Binder design against a DUF1990 domain-containing protein from Saprolegniaceae

Target sequence: MSTTLRSFAALGATLTATGLLYAQLTVKSASCQFQPSPTLAPYKAAHVDVLTATMDAPVDLAKFASCFFRSPVFQAERVLLRLLGYGATTDAAIARLDFEPNDAVVVFRVVERTPDEVVLAWALSDDTRGHSWLHVADDGRSIEYATMFEPTRAVHWALVPFHLVYARVVLAAARYQYNKETVPTYEP

Starting minibinder: MPDLGFYLLAMRIEQLAKEIKELEEAGDPEDEEEIKEKKEEYDELIEVFAAGYKVATDYLNNHANN

Every structure and outcome described here is a computed prediction, and none rests on a binding measurement.

1. Q: How does M1→L, at the binder's N-terminus, compare with the starting design? A: The calculation has no clear preference. Binder M1 lies against target Y145, H163, Y166 and V170, whereas leucine meets target W122. Binder D3 gains contact with target F162, and binder L4 loses a backbone hydrogen bond to target E77, so gains and losses may offset each other. The starting design remains the parent sequence, the best design so far and the one on which the next round builds.

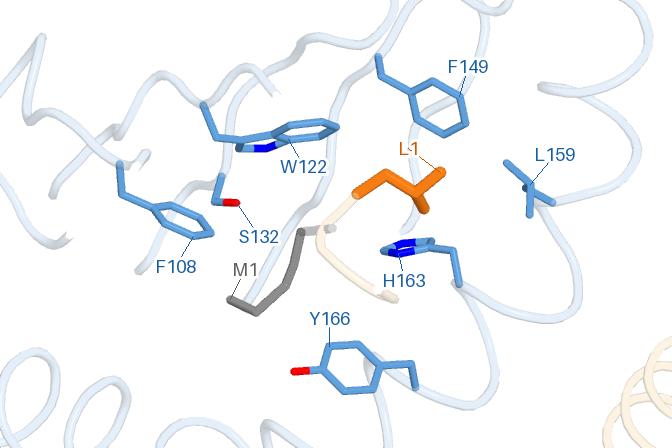
M1→L is shown with the old side chain in gray, the new one in orange and target residues, including W122, H163 and Y166, in blue. Dashes in these pictures mark polar contacts in a single prediction; some don't hold up in repeat predictions, and the text doesn't count them.

2. Q: What comes of V48→W + L60→W in the binder's second helix? A: The pair is disfavored and is not kept. Neither residue at position 48 has a lasting target contact. Binder L60 sits against target P161, L164 and V165, but tryptophan retains only L164, which suggests that it fits this nonpolar patch poorly. Binder A10 also loses target L159. The cost cannot be assigned to either replacement alone.

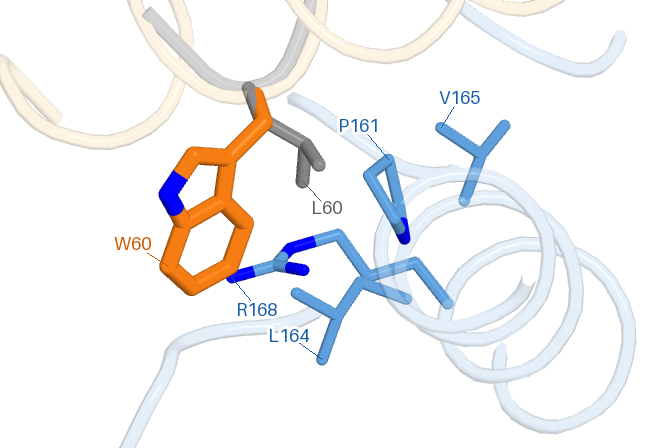
L60→W is shown with target P161, L164, V165 and R168.

3. Q: What does N66→I do at the binder's C-terminus? A: It is neither favored nor disfavored, and the parent sequence stays. The asparagine only grazes target Q24, V27, K28 and S29, and isoleucine finds no stable partner. There seems to be little interaction here to lose.

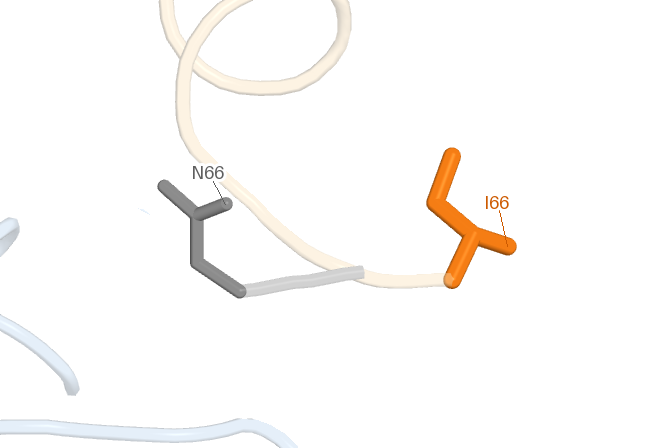
N66→I is shown with the old binder overlaid on the new pose and no target residue near enough to draw.

4. Q: How does A10→V + N66→Q fare? A: The calculation disfavors it, so both replacements are dropped. In the first helix, binder A10 touches target L159, and valine reaches V155 as well. Glutamine at the C-terminus merely brushes target S29, while binder M1 loses target Y166. Branched valine suits a helix less well than alanine, which might outweigh the added contact, but neither replacement is tested alone.

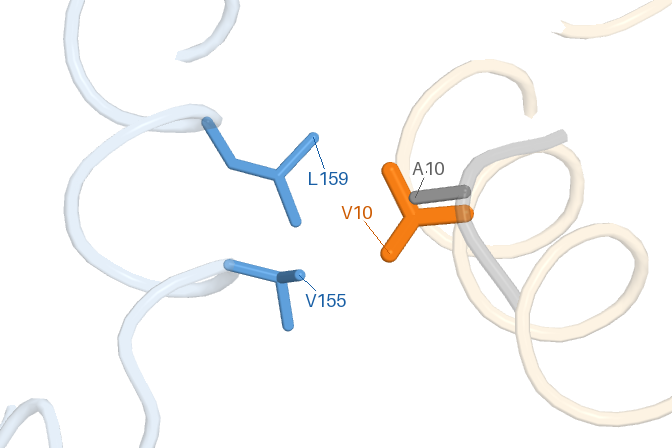
A10→V appears beside target V155 and L159.

5. Q: What follows from F49→Y + Y59→F in the second helix? A: The pair is strongly disfavored and is discarded. In the parent sequence, F49 rests on target A158 and F162. Binder Y59 lies against target L20 and V165 and hydrogen-bonds to the backbone of L20 and Q24. The variant cannot be placed reliably on the target, so its contacts are unknown. Adding a hydroxyl at a nonpolar site and removing one that can hydrogen-bond are both plausible costs.

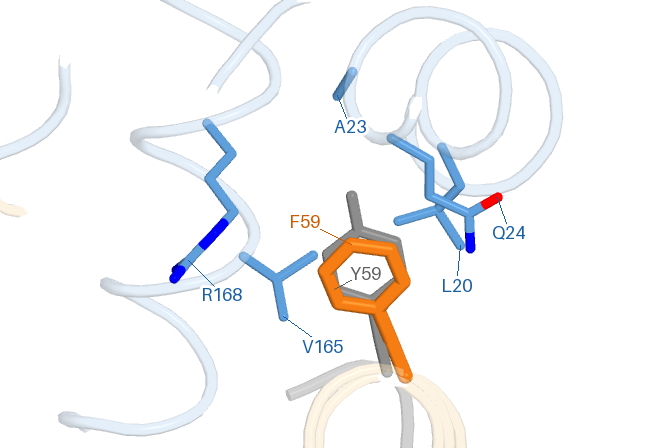
Y59→F is drawn with target L20, A23, Q24, V165 and R168.

6. Q: What is the effect of R12→K in the first helix? A: The prediction is essentially unchanged, and R12 stays. Both side chains are positively charged, and neither holds a target contact. Elsewhere, binder L4 gains contact with target E77 and binder P2 loses target L124, with no evident net effect.

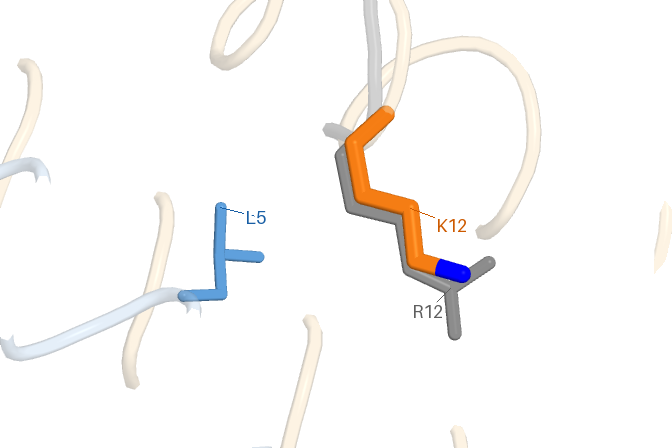
R12→K is shown with target L5.

7. Q: How does the calculation treat E44→R in the second helix? A: It favors the replacement, and R44 enters the parent sequence. The contacts do not explain this: neither side chain engages the target consistently, while binder M1 loses target Y166 and binder P2 loses target F108 and L124. Reversing the charge might alter longer-range electrostatics or the binder's own helix, but that is conjecture.

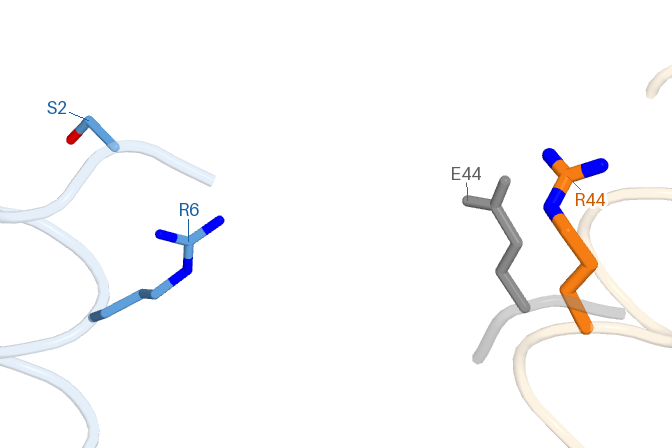
E44→R is shown with target S2 and R6.

8. Q: What happens with F49→Y on its own? A: It is strongly disfavored, and F49 stays. Phenylalanine contacts target A158, L159 and F162. Tyrosine gives up L159 and hydrogen-bonds to the backbone of A158, while binder P2 and D3 also gain contacts. The new bond may fail to repay the cost of burying a hydroxyl among nonpolar side chains. This replacement could account for round 5, leaving the effect of Y59→F unresolved.

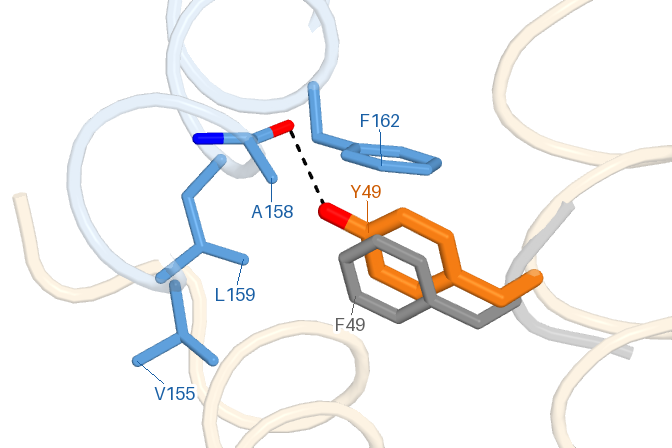
F49→Y appears among target V155, A158, L159 and F162.

9. Q: What does L4→W do at the start of the first helix? A: The calculation disfavors it, so leucine is retained. Binder L4 nestles among target L80, L81, L84 and L124. Tryptophan loses L84 but adds V107 and E77, including a hydrogen bond to the latter. A leucine-rich surface may accommodate an aliphatic side chain better than a large, rigid ring, even one that reaches further.

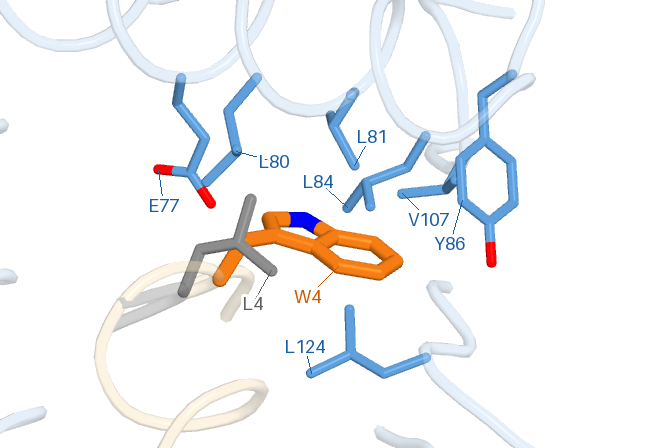
L4→W is drawn with target residues including E77, L80, L81, L84, V107 and L124.

10. Q: How does L8→V + A56→N fare, with a replacement in each helix? A: The pair is favored, and both join R44 in the parent sequence. Valine keeps the contact that binder L8 makes with target L84. At binder position 56, alanine touches target P161 and F162, whereas asparagine touches F162 and V165. Binder P2 also regains target L124. A closer fit in either helix could be responsible, and this round does not separate them.

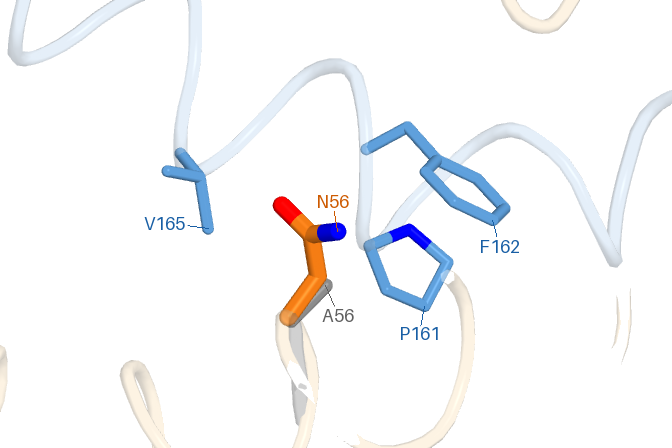
A56→N is shown with target P161, F162 and V165.

11. Q: What results from R44→E, which restores the starting residue? A: The calculation rates the two about equally, so R44 stays. Again, neither residue has a persistent target contact. The advantage seen in round 7 is not apparent alongside binder V8 and N56, which argues against a firm need for positive charge here.

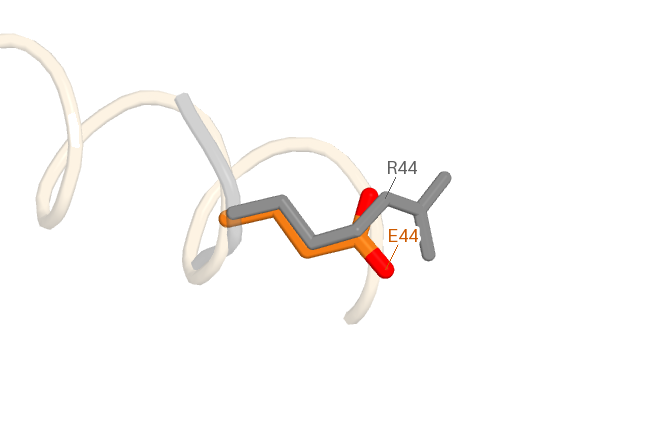
R44→E is shown with no target residue close enough to draw.

12. Q: What is the effect of P2→F in the N-terminal loop? A: It comes out about level with the parent sequence and is not adopted. Proline touches target W122 and L124, while phenylalanine instead reaches T128, F149, H156 and L159. Binder M1 gains target V107. As in round 1, the tip of this loop seems able to exchange partners without much consequence.

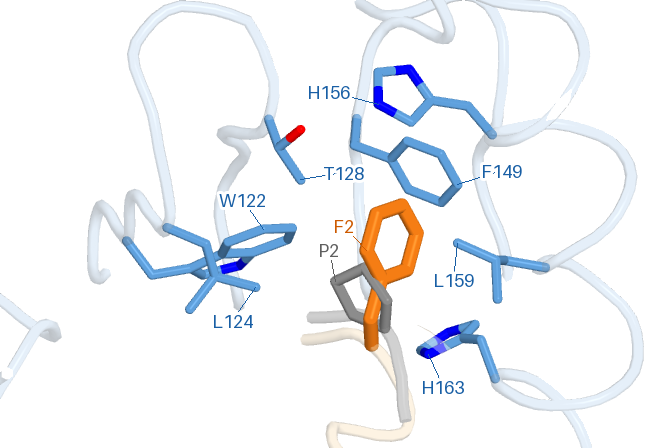
P2→F appears with target residues including W122, L124, T128, F149, H156 and L159.

13. Q: What comes of Y7→F + A64→R? A: The calculation strongly disfavors the pair, and neither is kept. In the first helix, phenylalanine preserves the contacts of binder Y7 with target L124 and T128 and adds L159. In the C-terminal loop, binder A64 touches target R168 and makes a backbone hydrogen bond to it; arginine loses both, perhaps because like charges repel. Binder M1 also loses target L124 and its backbone hydrogen bond to target H163. The missing tyrosine hydroxyl may matter too, since neither replacement is isolated.

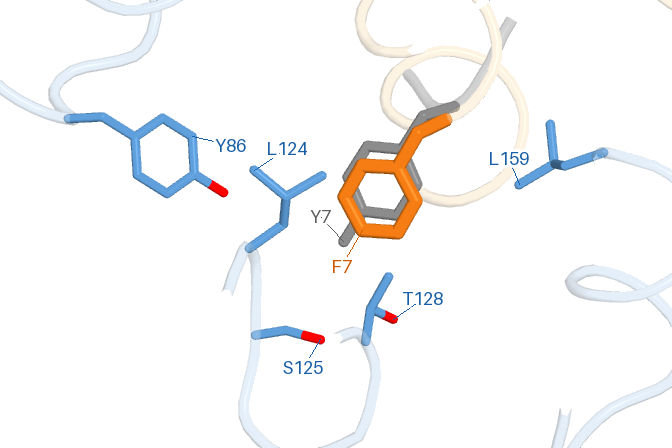
Y7→F is drawn with target Y86, L124, S125, T128 and L159.

14. Q: How does L60→F in the second helix compare with the parent sequence? A: It is strongly disfavored, and L60 stays. Leucine fits against target P161, L164 and V165, whereas the phenylalanine variant yields no dependable model of the complex. Together with the tryptophan in round 2, this suggests that the patch suits a branched aliphatic side chain better than an aromatic ring.

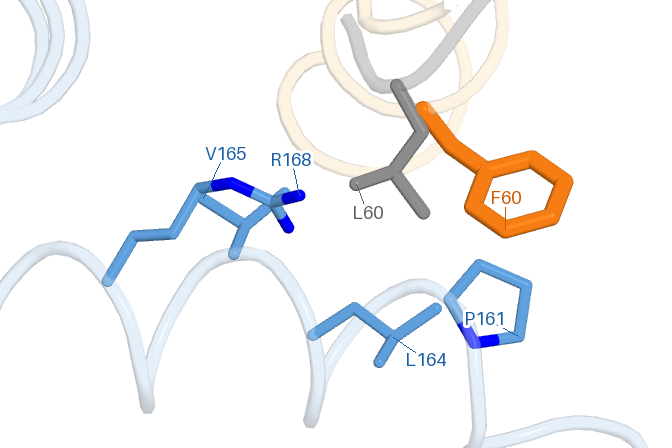
L60→F is shown beside target P161, L164, V165 and R168.

15. Q: What does V8→L, a return to the starting residue, do in the first helix? A: The calculation disfavors it, so V8 is retained. Both side chains touch target L84, and the contacts offer no explanation. Because binder N56 is unchanged, this round does show that valine contributes in the current sequence, possibly through its smaller size. Whether N56 also helps remains open.

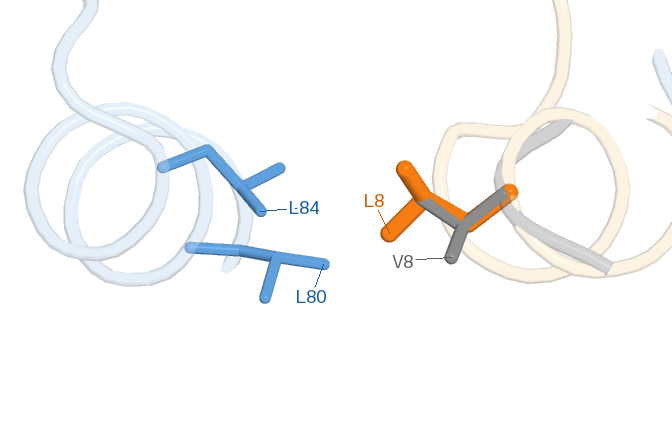
V8→L appears with target L80 and L84.

16. Q: What follows from F6→H in the first helix? A: This replacement is strongly disfavored and is dropped. Binder F6 leans against target F162, but with histidine the binder's placement is too uncertain to read contacts from. Histidine is smaller and more polar, so it is probably a poor substitute in a hydrophobic pairing of rings.

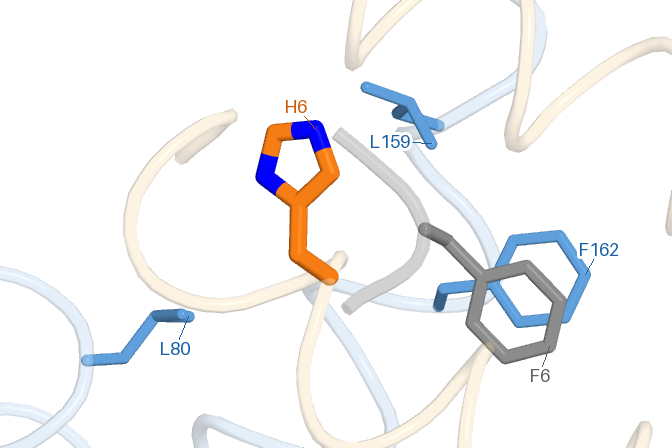
F6→H is drawn with target L80, L159 and F162.

17. Q: How does D3→F + R44→E fare? A: The pair is disfavored, leaving the parent sequence as it is. In the N-terminal loop, binder D3 touches target F162, and phenylalanine adds L159, H163 and Y166. However, binder M1 loses target E77, F108 and W122. Position 44 still has no lasting contact. Since R44→E alone is neutral in round 11, D3→F is the likelier cause, perhaps because its ring displaces M1.

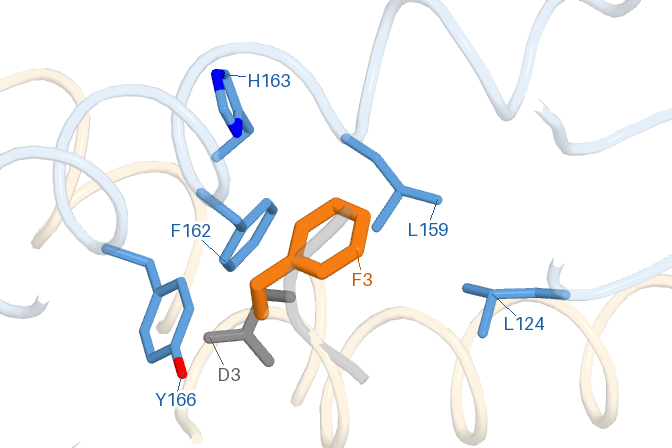
D3→F is shown among target L124, L159, F162, H163 and Y166.

18. Q: What happens with N66→S at the C-terminus? A: The calculation is largely indifferent, and N66 stays. Asparagine only skims target V27, K28 and S29, and serine makes no sustained contact. As in round 3, this end of the binder appears to contribute little.

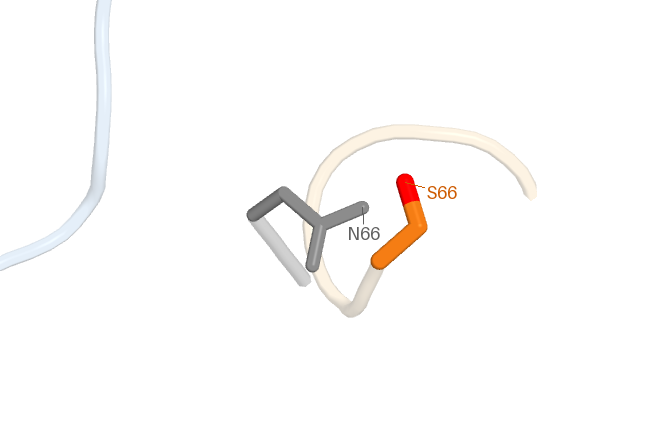
N66→S is shown with no target residue within drawing range.

The best design overall is the one from round 10, carrying L8→V + E44→R + A56→N. The calculation strongly favors it over the start and models its interface with confidence.

Final sequence: MPDLGFYVLAMRIEQLAKEIKELEEAGDPEDEEEIKEKKEEYDRLIEVFAAGYKVNTDYLNNHANN

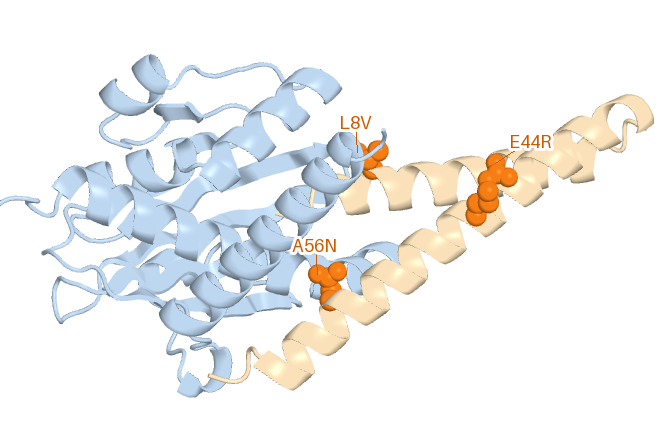
The whole final complex is shown with the target in pale blue, the binder in pale orange and the side chains that differ from the start as orange spheres.

The predictions favor a binder that covers the target's nonpolar stretch from V155 to V165 with closely fitting hydrophobic side chains. The clearest preferences are for phenylalanine at binder positions 6 and 49, both against target F162, and leucine at position 60, against target P161, L164 and V165. On the leucine-rich surface around target L80 and L84, they favor leucine over tryptophan at binder position 4 and valine over leucine at position 8.

The modelled interface also includes binder Y7 against target L124 and T128, binder N56 against target F162 and V165, binder Y59 bonded to the backbone of target L20, and binder A64 against target R168. These are changed only in pairs, so their individual requirements are less certain. Binder M11, Y53 and the salt bridge from binder E14 to target R153 go untested. Binder positions 1, 2, 12 and 66 tolerate the single replacements tried, and the benefit of R44 seems to depend on the surrounding sequence.

The predictions argue against more polar rings at binder positions 6 and 49, and against aromatic bulk at 4, 60 and probably 3. On this target, an extra contact or hydrogen bond does not by itself improve predicted binding; the shape and polarity of the side chain appear to matter more.